Designing a minibinder for a type 1 fimbria pilin

The target is type 1 fimbria pilin from Scandinavium.

Target sequence: MMFKNIAYTTLTAALFAAGAAHAGAITIEGGTVDFTGEVVDPACTAVASTPTVTLDPVSSTLLASAGQPAGQQKDFSITLQNCNTTVLKNVGITFNGTGDDTLPNALKNTASAGAATHVALQLYGPDDQILALGSDSSIVAVQDGADTAIPFKVDYIATDAAATAGSVAATATFNINYS

Starting binder: QKYSFNLIKEIALKPFIYDPEKESDEEIEERYEAHVEEARENGELTDEEAEEQRRVFKEFMEKRKAEQ

Here is the predicted structure of the unmutated complex.
Amino acid sequence: MMFKNIAYTTLTAALFAAGAAHAGAITIEGGTVDFTGEVVDPACTAVASTPTVTLDPVSSTLLASAGQPAGQQKDFSITLQNCNTTVLKNVGITFNGTGDDTLPNALKNTASAGAATHVALQLYGPDDQILALGSDSSIVAVQDGADTAIPFKVDYIATDAAATAGSVAATATFNINYS
Amino acid sequence: QKYSFNLIKEIALKPFIYDPEKESDEEIEERYEAHVEEARENGELTDEEAEEQRRVFKEFMEKRKAEQ
């Protein structure tokens, strides 16, 4: 069966009642739908395990002004495996997650007891530019017949005031975009 | 043309913030240990990963003290 899922220009299908399901979901009005097109496989068929990314501890004095990043960027990668460039040659990532209430491009601190305040986590893409949640990263070339590592960075950032000391935790999910 | 594939994979970020003006080194060390142990108990770190985090933190604190 061929799918013609040419993504994204806002087509969303609600497949269940809970939570926003993003990419790949299409809402279709009633009636008969004729499908023509081709199936396009991803260039890479596996994703390596993504470990917990542990940032170095940071002094709250580096987070003293609203919008101030700490300047302690931590490198990490998303590594794709079993890659083939016959059809799709480039890859990027979109990270999704809960944005900070006052700095929605950055990941909100979801730590519980003893949580730091006025701090979020800002992602940076392969081009070393700010990568907003929900935005496509810059692309890198898929490595034919090898692993493809897509490099990112993350840093602390003060949001609307000086950050307080405490625990920080956040999670994100991601979509893989080929071209 | 762009093709998006929706793979739900998570990354977990475990940063830590201390206040050098309000906390002694001993207080920072105690809070960090509690932070790591919470992550281990929640299944976010294995025992081996937690020991590695403790080792990295010890090196961080030694470097910080040497710079004072």

Every structure and binding outcome here is computed, with nothing measured in the laboratory.

Problem 1. The starting binder has no reliable pose, so its Ala12 has no assignable contacts. Is predicted binding better with arginine in place of Ala12, or not?

Solution. Not better; about unchanged. Arg12 lies against target Thr52 and Thr171 and pairs backbones with Val53, without evident benefit. The start remains the working design.

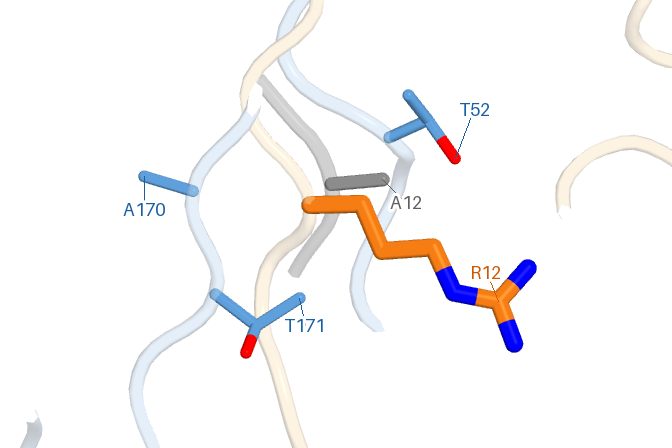
Arginine (orange) in place of binder Ala12 (gray), with target Thr52, Ala170 and Thr171 in blue. Dashes in these pictures mark polar contacts in a single prediction; the text counts only contacts that most of the models share.

Problem 2. Binder Asp19 also lacks known partners. Classify predicted binding with tyrosine in place of Asp19 as increased, decreased or unchanged.

Solution. Decreased. Neither version docks convincingly, so contacts cannot say why.

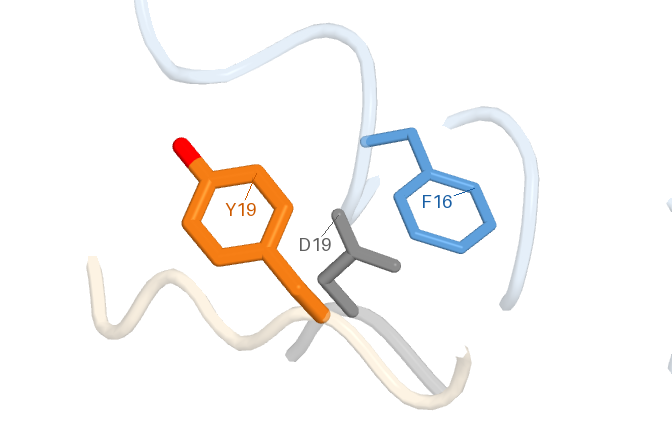
Tyrosine in place of binder Asp19, with target Phe16, the old binder overlaid on the new pose.

Problem 3. Is this still unplaced binder improved by tryptophan in place of Pro15, methionine in place of Phe16 and aspartate in place of Pro20?

Solution. It appears not; predicted binding worsens. The pose stays uncertain, and no swap can be singled out.

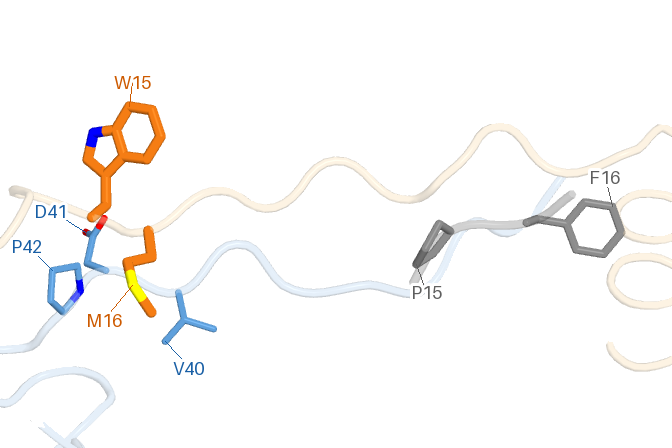
The swaps to binder Trp15 and Met16, with target Val40, Asp41 and Pro42, the old binder overlaid on the new pose.

Problem 4. The binder, still without dependable contacts, takes asparagine in place of Lys9, arginine in place of Ala12 and isoleucine in place of Lys14. Determine whether predicted binding rises.

Solution. Yes, it rises greatly, and this becomes the working design. Asn9 rests on target Phe174 and bonds to its backbone, Arg12 pairs backbones with target Pro51 and Val53, and Ile14 touches target Ala169. Isoleucine's preference for strands may help this pairing. Arg12 alone does little, so at least one other swap seems necessary.

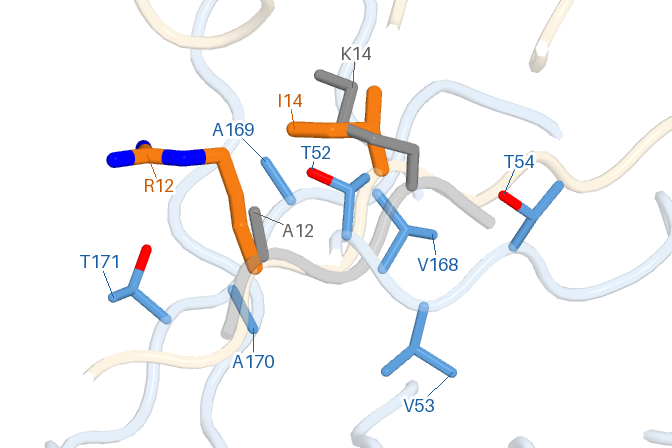
The swaps to binder Arg12 and Ile14, with target Thr52 to Thr54 and Val168 to Thr171.

Problem 5. Binder Tyr18 lies along target Pro57, Val58 and Ser59, pairing backbones with Val58 and Ser60. I need a binder predicted to at least match the working design. Does valine in place of Tyr18 clear that bar?

Solution. No, it falls far short in the prediction, and the pose becomes uncertain. In this version of the binder, the broad ring may steady an arrangement that valine cannot.

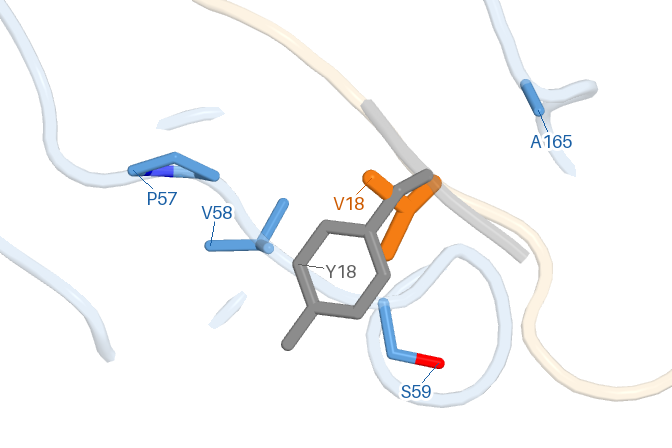
Valine in place of binder Tyr18, with target Pro57, Val58, Ser59 and Ala165.

Problem 6. Binder Phe16 touches target Pro57 and Gly166, and its backbone bonds to target Val58 and Tyr156. Is leucine in place of Phe16 tolerated without loss of predicted affinity?

Solution. No, much predicted affinity is lost, along with any clear placement. Leucine is also hydrophobic, which suggests that the ring's size or flatness matters.

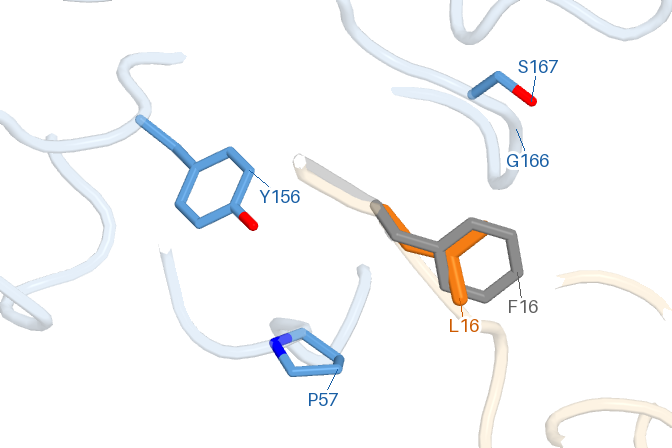
Leucine in place of binder Phe16, with target Pro57, Tyr156, Gly166 and Ser167.

Problem 7. Binder Tyr18 still covers target Pro57 to Ser59. Is predicted binding better with histidine in place of Tyr18, or not?

Solution. Not better. It is far worse, with no trustworthy pose. A smaller, more polar ring apparently cannot stand in for tyrosine in this setting.

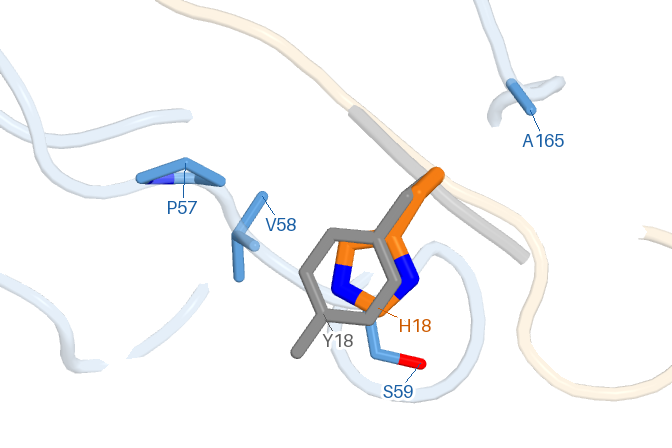
Histidine in place of binder Tyr18, with target Pro57, Val58, Ser59 and Ala165.

Problem 8. Binder Ile11 nestles among target Pro51, Phe76, Phe95, Ala172 and Phe174. Binder Pro20 touches target Ser59 and Thr61, and His35 hydrogen-bonds to target Ser167. Classify the predicted effect on binding of serine in place of Ile11, aspartate in place of Pro20 and leucine in place of His35.

Solution. Greatly decreased, and the docking becomes unreliable. Small, polar serine probably suits the aromatic pocket poorly, though the other swaps may contribute.

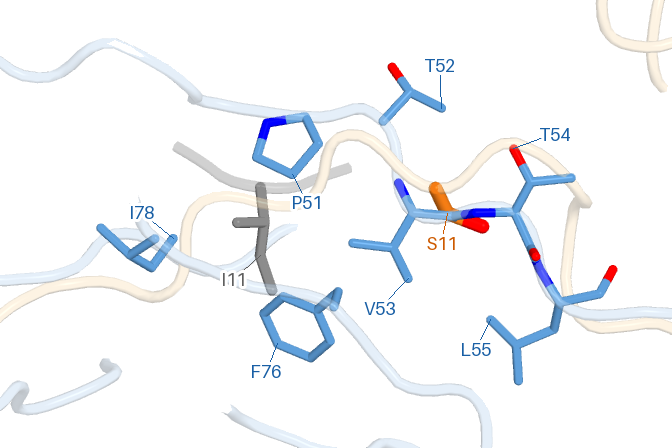
Serine in place of binder Ile11, overlaid on the earlier pose, with target Pro51 to Leu55, Phe76 and Ile78.

Problem 9. Binder Leu13 sits among target Val53, Leu55, Leu121, Val154 and Ala170. Binder Asp19 grazes target Ser60 and Ala165, and Phe60 meets target Asp56 and Pro57. Is the binder improved by tyrosine in place of Leu13, asparagine in place of Asp19 and tyrosine in place of Phe60?

Solution. It appears not; modelled binding worsens. All three keep their partners, and Tyr13 adds target Leu107. Binder Ile11 trades target Ala172 for Ile78, while binder Phe16 leaves target Gly166. A bulky ring with a buried hydroxyl at position 13 may disturb the strand.

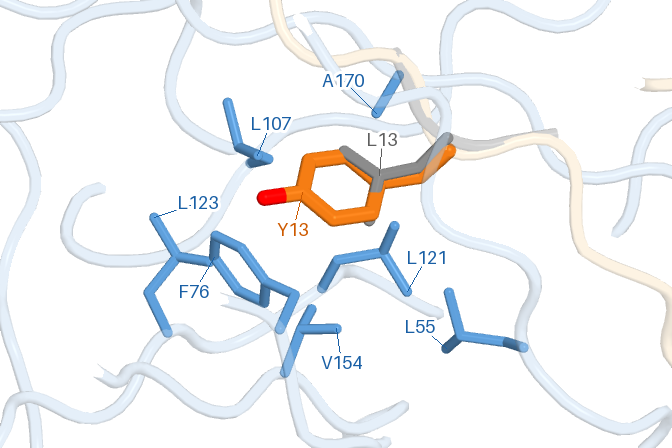
Tyrosine in place of binder Leu13, with target Leu55, Leu107, Leu121 and Val154.

Problem 10. Binder Ile17 fills a pocket including target Val58, Leu63, Val119, Tyr156 and Val168, while binder Tyr18 and Phe57 both touch target Pro57. Determine whether predicted binding rises with threonine in place of Ile17, phenylalanine in place of Tyr18 and leucine in place of Phe57.

Solution. No, it falls steeply. Thr17 gains hydrogen bonds to the backbone of target Thr164 and Gly166 but gives up most of the pocket. Phe18 keeps tyrosine's contacts, and Leu57 has no lasting partner. Lost hydrophobic packing is the likely cause.

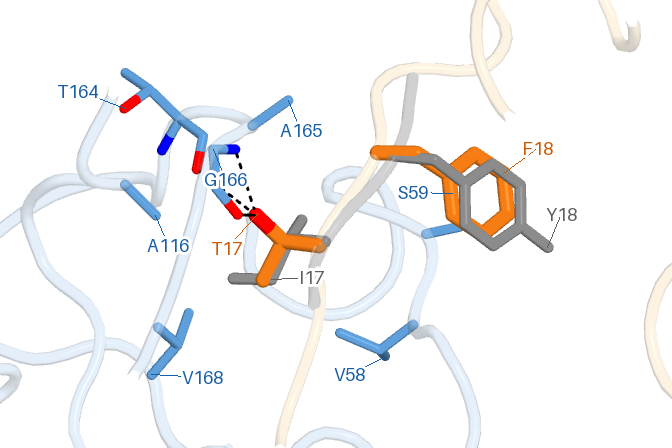
The swaps to binder Thr17 and Phe18, with target Val58, Ser59, Thr164 and Gly166.

Problem 11. Binder Ile11 occupies the aromatic pocket, Tyr18 covers target Pro57 to Ser59, and His35 bonds to target Ser167. I need predicted binding no weaker than the working design's. Do alanine in place of Ile11, leucine in place of Tyr18 and phenylalanine in place of His35 together deliver it?

Solution. No, they fall far short. Backbone pairing survives, but Ala11 vacates the pocket, Leu18 rests only on target Ser59, and Phe35 loses the hydrogen bond. New contacts from binder Leu7 and Ile14 do not compensate. The emptied pocket is a plausible, unproven cause.

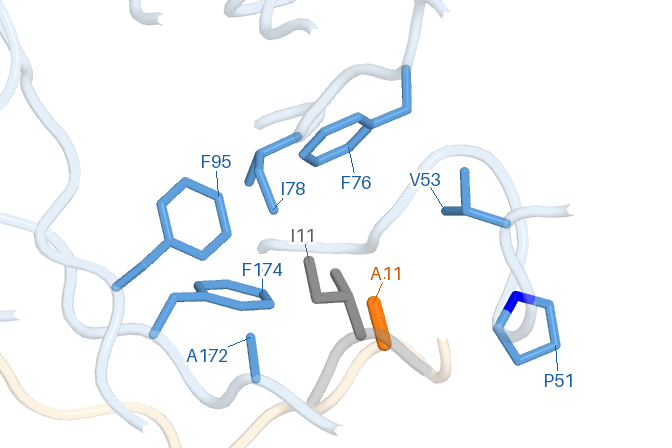
Alanine in place of binder Ile11, with target Phe76, Phe95, Ala172 and Phe174.

Problem 12. Binder Lys2 forms a salt bridge with target Asp136, Leu13 sits against target Leu121 and Val154, and binder Phe16 touches target Pro57. Are histidine in place of Lys2, arginine in place of Leu13 and leucine in place of Phe16 tolerated?

Solution. No, computed affinity drops sharply and no clear pose remains. Leu16 is already damaging alone, and burying a charge at position 13 probably adds to the trouble.

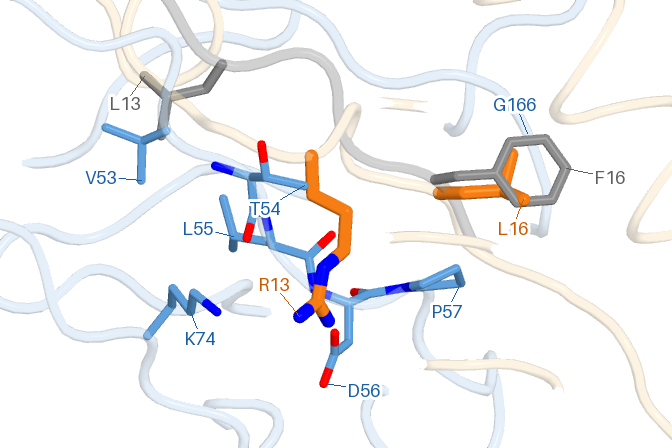
The swaps to binder Arg13 and Leu16, overlaid on the earlier pose, with target Val53 to Pro57 and Gly166.

Problem 13. Binder Glu10 touches target Thr171 and Thr173. Binder Pro15 meets target Leu55, Leu121, Tyr156 and Val168, and Tyr18 covers target Pro57 to Ser59. Is predicted binding better with glutamine in place of Glu10, glycine in place of Pro15 and valine in place of Tyr18, or not?

Solution. Better, yes, and by far, making this the working design. Gln10 keeps target Thr171, and Gly15 keeps only its backbone pairing with target Val168. Val18 retains its pairing, touches target Ser59 and adds a backbone hydrogen bond to Ser60. Binder Ile14 now pairs with target Val53 and touches Thr52.

Glycine supplies the backbone NH that proline lacks and may let the strand settle, though no swap is isolated. Valine alone does badly in step 5, so its effect evidently depends on the surrounding sequence.

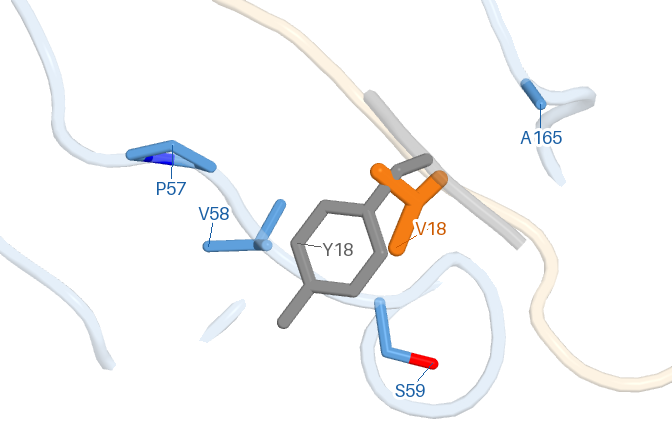
Valine in place of binder Tyr18, with target Pro57, Val58, Ser59 and Ala165.

Problem 14. Binder Asn9, Ile11 and Gly15 pair backbones with target Phe174, Ala172 and Val168 respectively, and Ile11 fills the aromatic pocket. Classify the predicted effect on binding of lysine in place of Asn9, glutamate in place of Ile11 and proline in place of Gly15.

Solution. Greatly decreased, with no dependable placement. A carboxylate among phenylalanines is probably costly, but the two returns to starting residues may also matter.

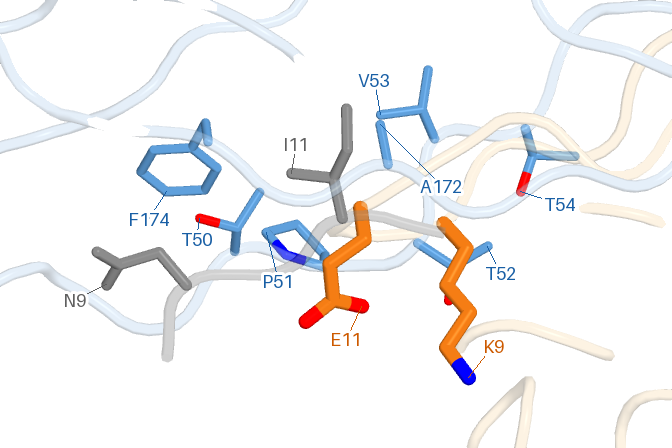
The swaps to binder Glu11 and Lys9, overlaid on the earlier pose, with target Thr50 to Thr54, Ala172 and Phe174.

Problem 15. Binder Glu44, in a loop, hydrogen-bonds through its backbone to target Thr52. Is the binder improved by leucine in place of Glu44?

Solution. It appears so; predicted binding improves, and the swap joins the working design. Leu44 makes the same bond, so the contacts do not explain the gain.

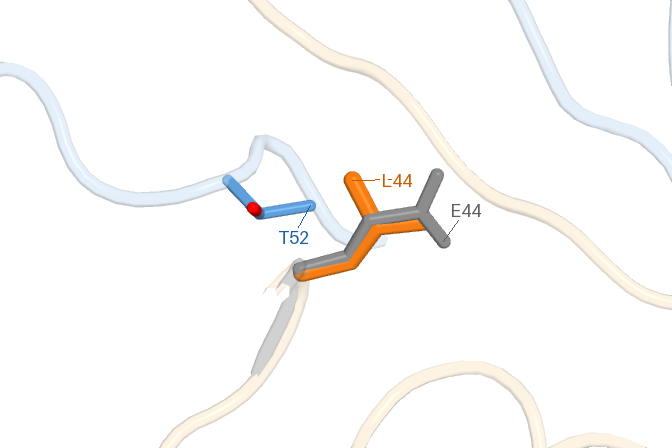
Leucine in place of binder Glu44, with target Thr52.

Problem 16. Binder Tyr3 hydrogen-bonds to target Glu38 and touches Val40 and Leu88, while binder Ile11 and Leu13 fill their hydrophobic pockets. Determine whether predicted binding rises with phenylalanine in place of Tyr3, leucine in place of Ile11 and isoleucine in place of Leu13.

Solution. No, it falls. Phe3 loses the bond to target Glu38. Leu11 gains target Pro51 but stops packing against Thr50, Ala172 and Phe174, and Ile13 trades packing against target Val53 and Ala170 for Leu55. The missing hydroxyl or the altered branching could be responsible.

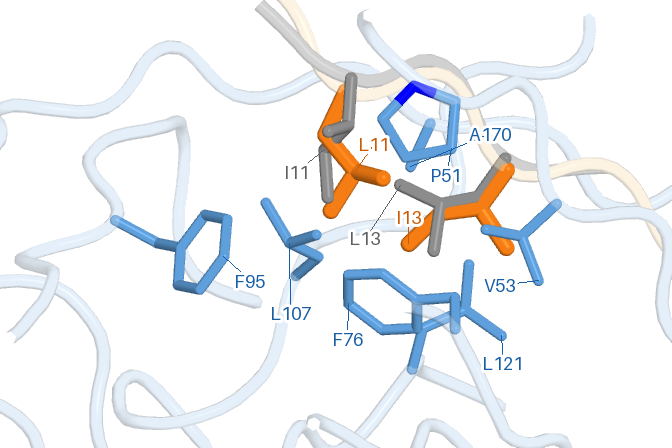
The swaps to binder Ile13 and Leu11, with target Val53, Phe76, Phe95 and Leu121.

Problem 17. Binder Glu49, on a helix, only brushes target Pro51. I need predicted binding at least equal to the working design's. Does alanine in place of Glu49 qualify?

Solution. Yes, it roughly matches it, though the swap is not kept. Ala49 makes no consistent contact, suggesting a peripheral position.

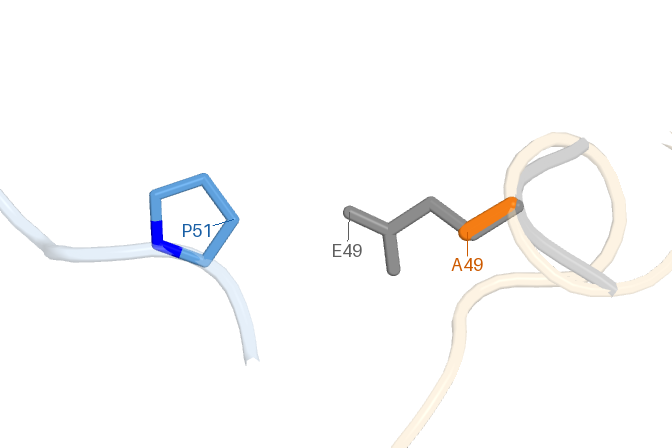
Alanine in place of binder Glu49, with target Pro51.

Problem 18. Binder Ile17 lies against target Ser60, Leu63, Val119, Tyr156, Ala165 and Val168. Is histidine in place of Ile17 tolerated without loss of predicted affinity?

Solution. No, predicted affinity is lost. His17 bonds to the backbone of target Ser60, Thr164 and Ala165 but leaves Val119, Tyr156 and Val168. As with threonine, new polar bonds seem not to repay the lost hydrophobic contact.

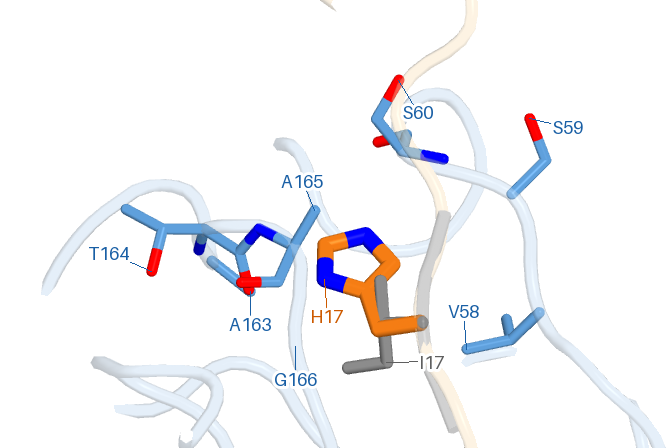
Histidine in place of binder Ile17, with target Val58 to Ser60 and Ala163 to Gly166.

The best design comes from step 15 and is predicted to bind far better than the start. It carries Asn9, Arg12 and Ile14 from step 4, Gln10, Gly15 and Val18 from step 13, and Leu44.

Final binder: QKYSFNLINQIRLIGFIVDPEKESDEEIEERYEAHVEEARENGLLTDEEAEEQRRVFKEFMEKRKAEQ

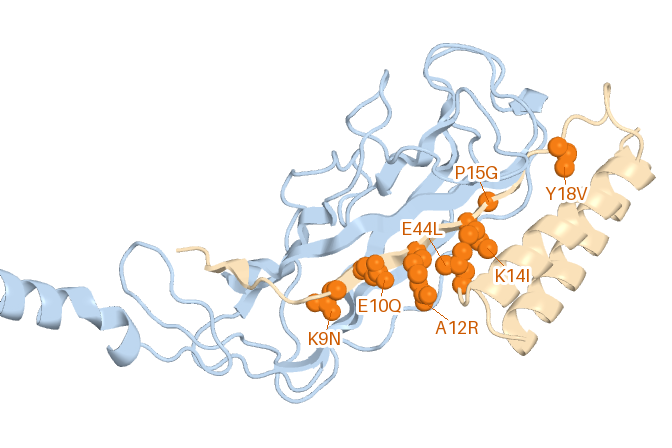
The whole final complex, target pale blue and binder pale orange, with side chains that differ from the start as orange spheres.

The predictions favor a binder whose residues 9 to 18 run between two target segments, pairing backbones with Val53 to Ser60 on one side and Gly166 to Phe174 on the other. Binder Tyr3 and Phe5 extend the pairing to target Tyr178 and Ile176. Binder Ile11, Leu13 and Ile17 supply aliphatic side chains for the hydrophobic pockets, although only position 17 is tested alone. Phenylalanine is preferred to leucine at binder position 16, and leucine to glutamate at 44.

The predictions also favor binder Asn9, Arg12 and Ile14 as a group, and Val18 when it comes with Gln10 and Gly15. They argue against shrinking the pocket residues, making them polar or charged, assuming leucine and isoleucine are interchangeable, or trading buried hydrophobic contact for extra side-chain hydrogen bonds.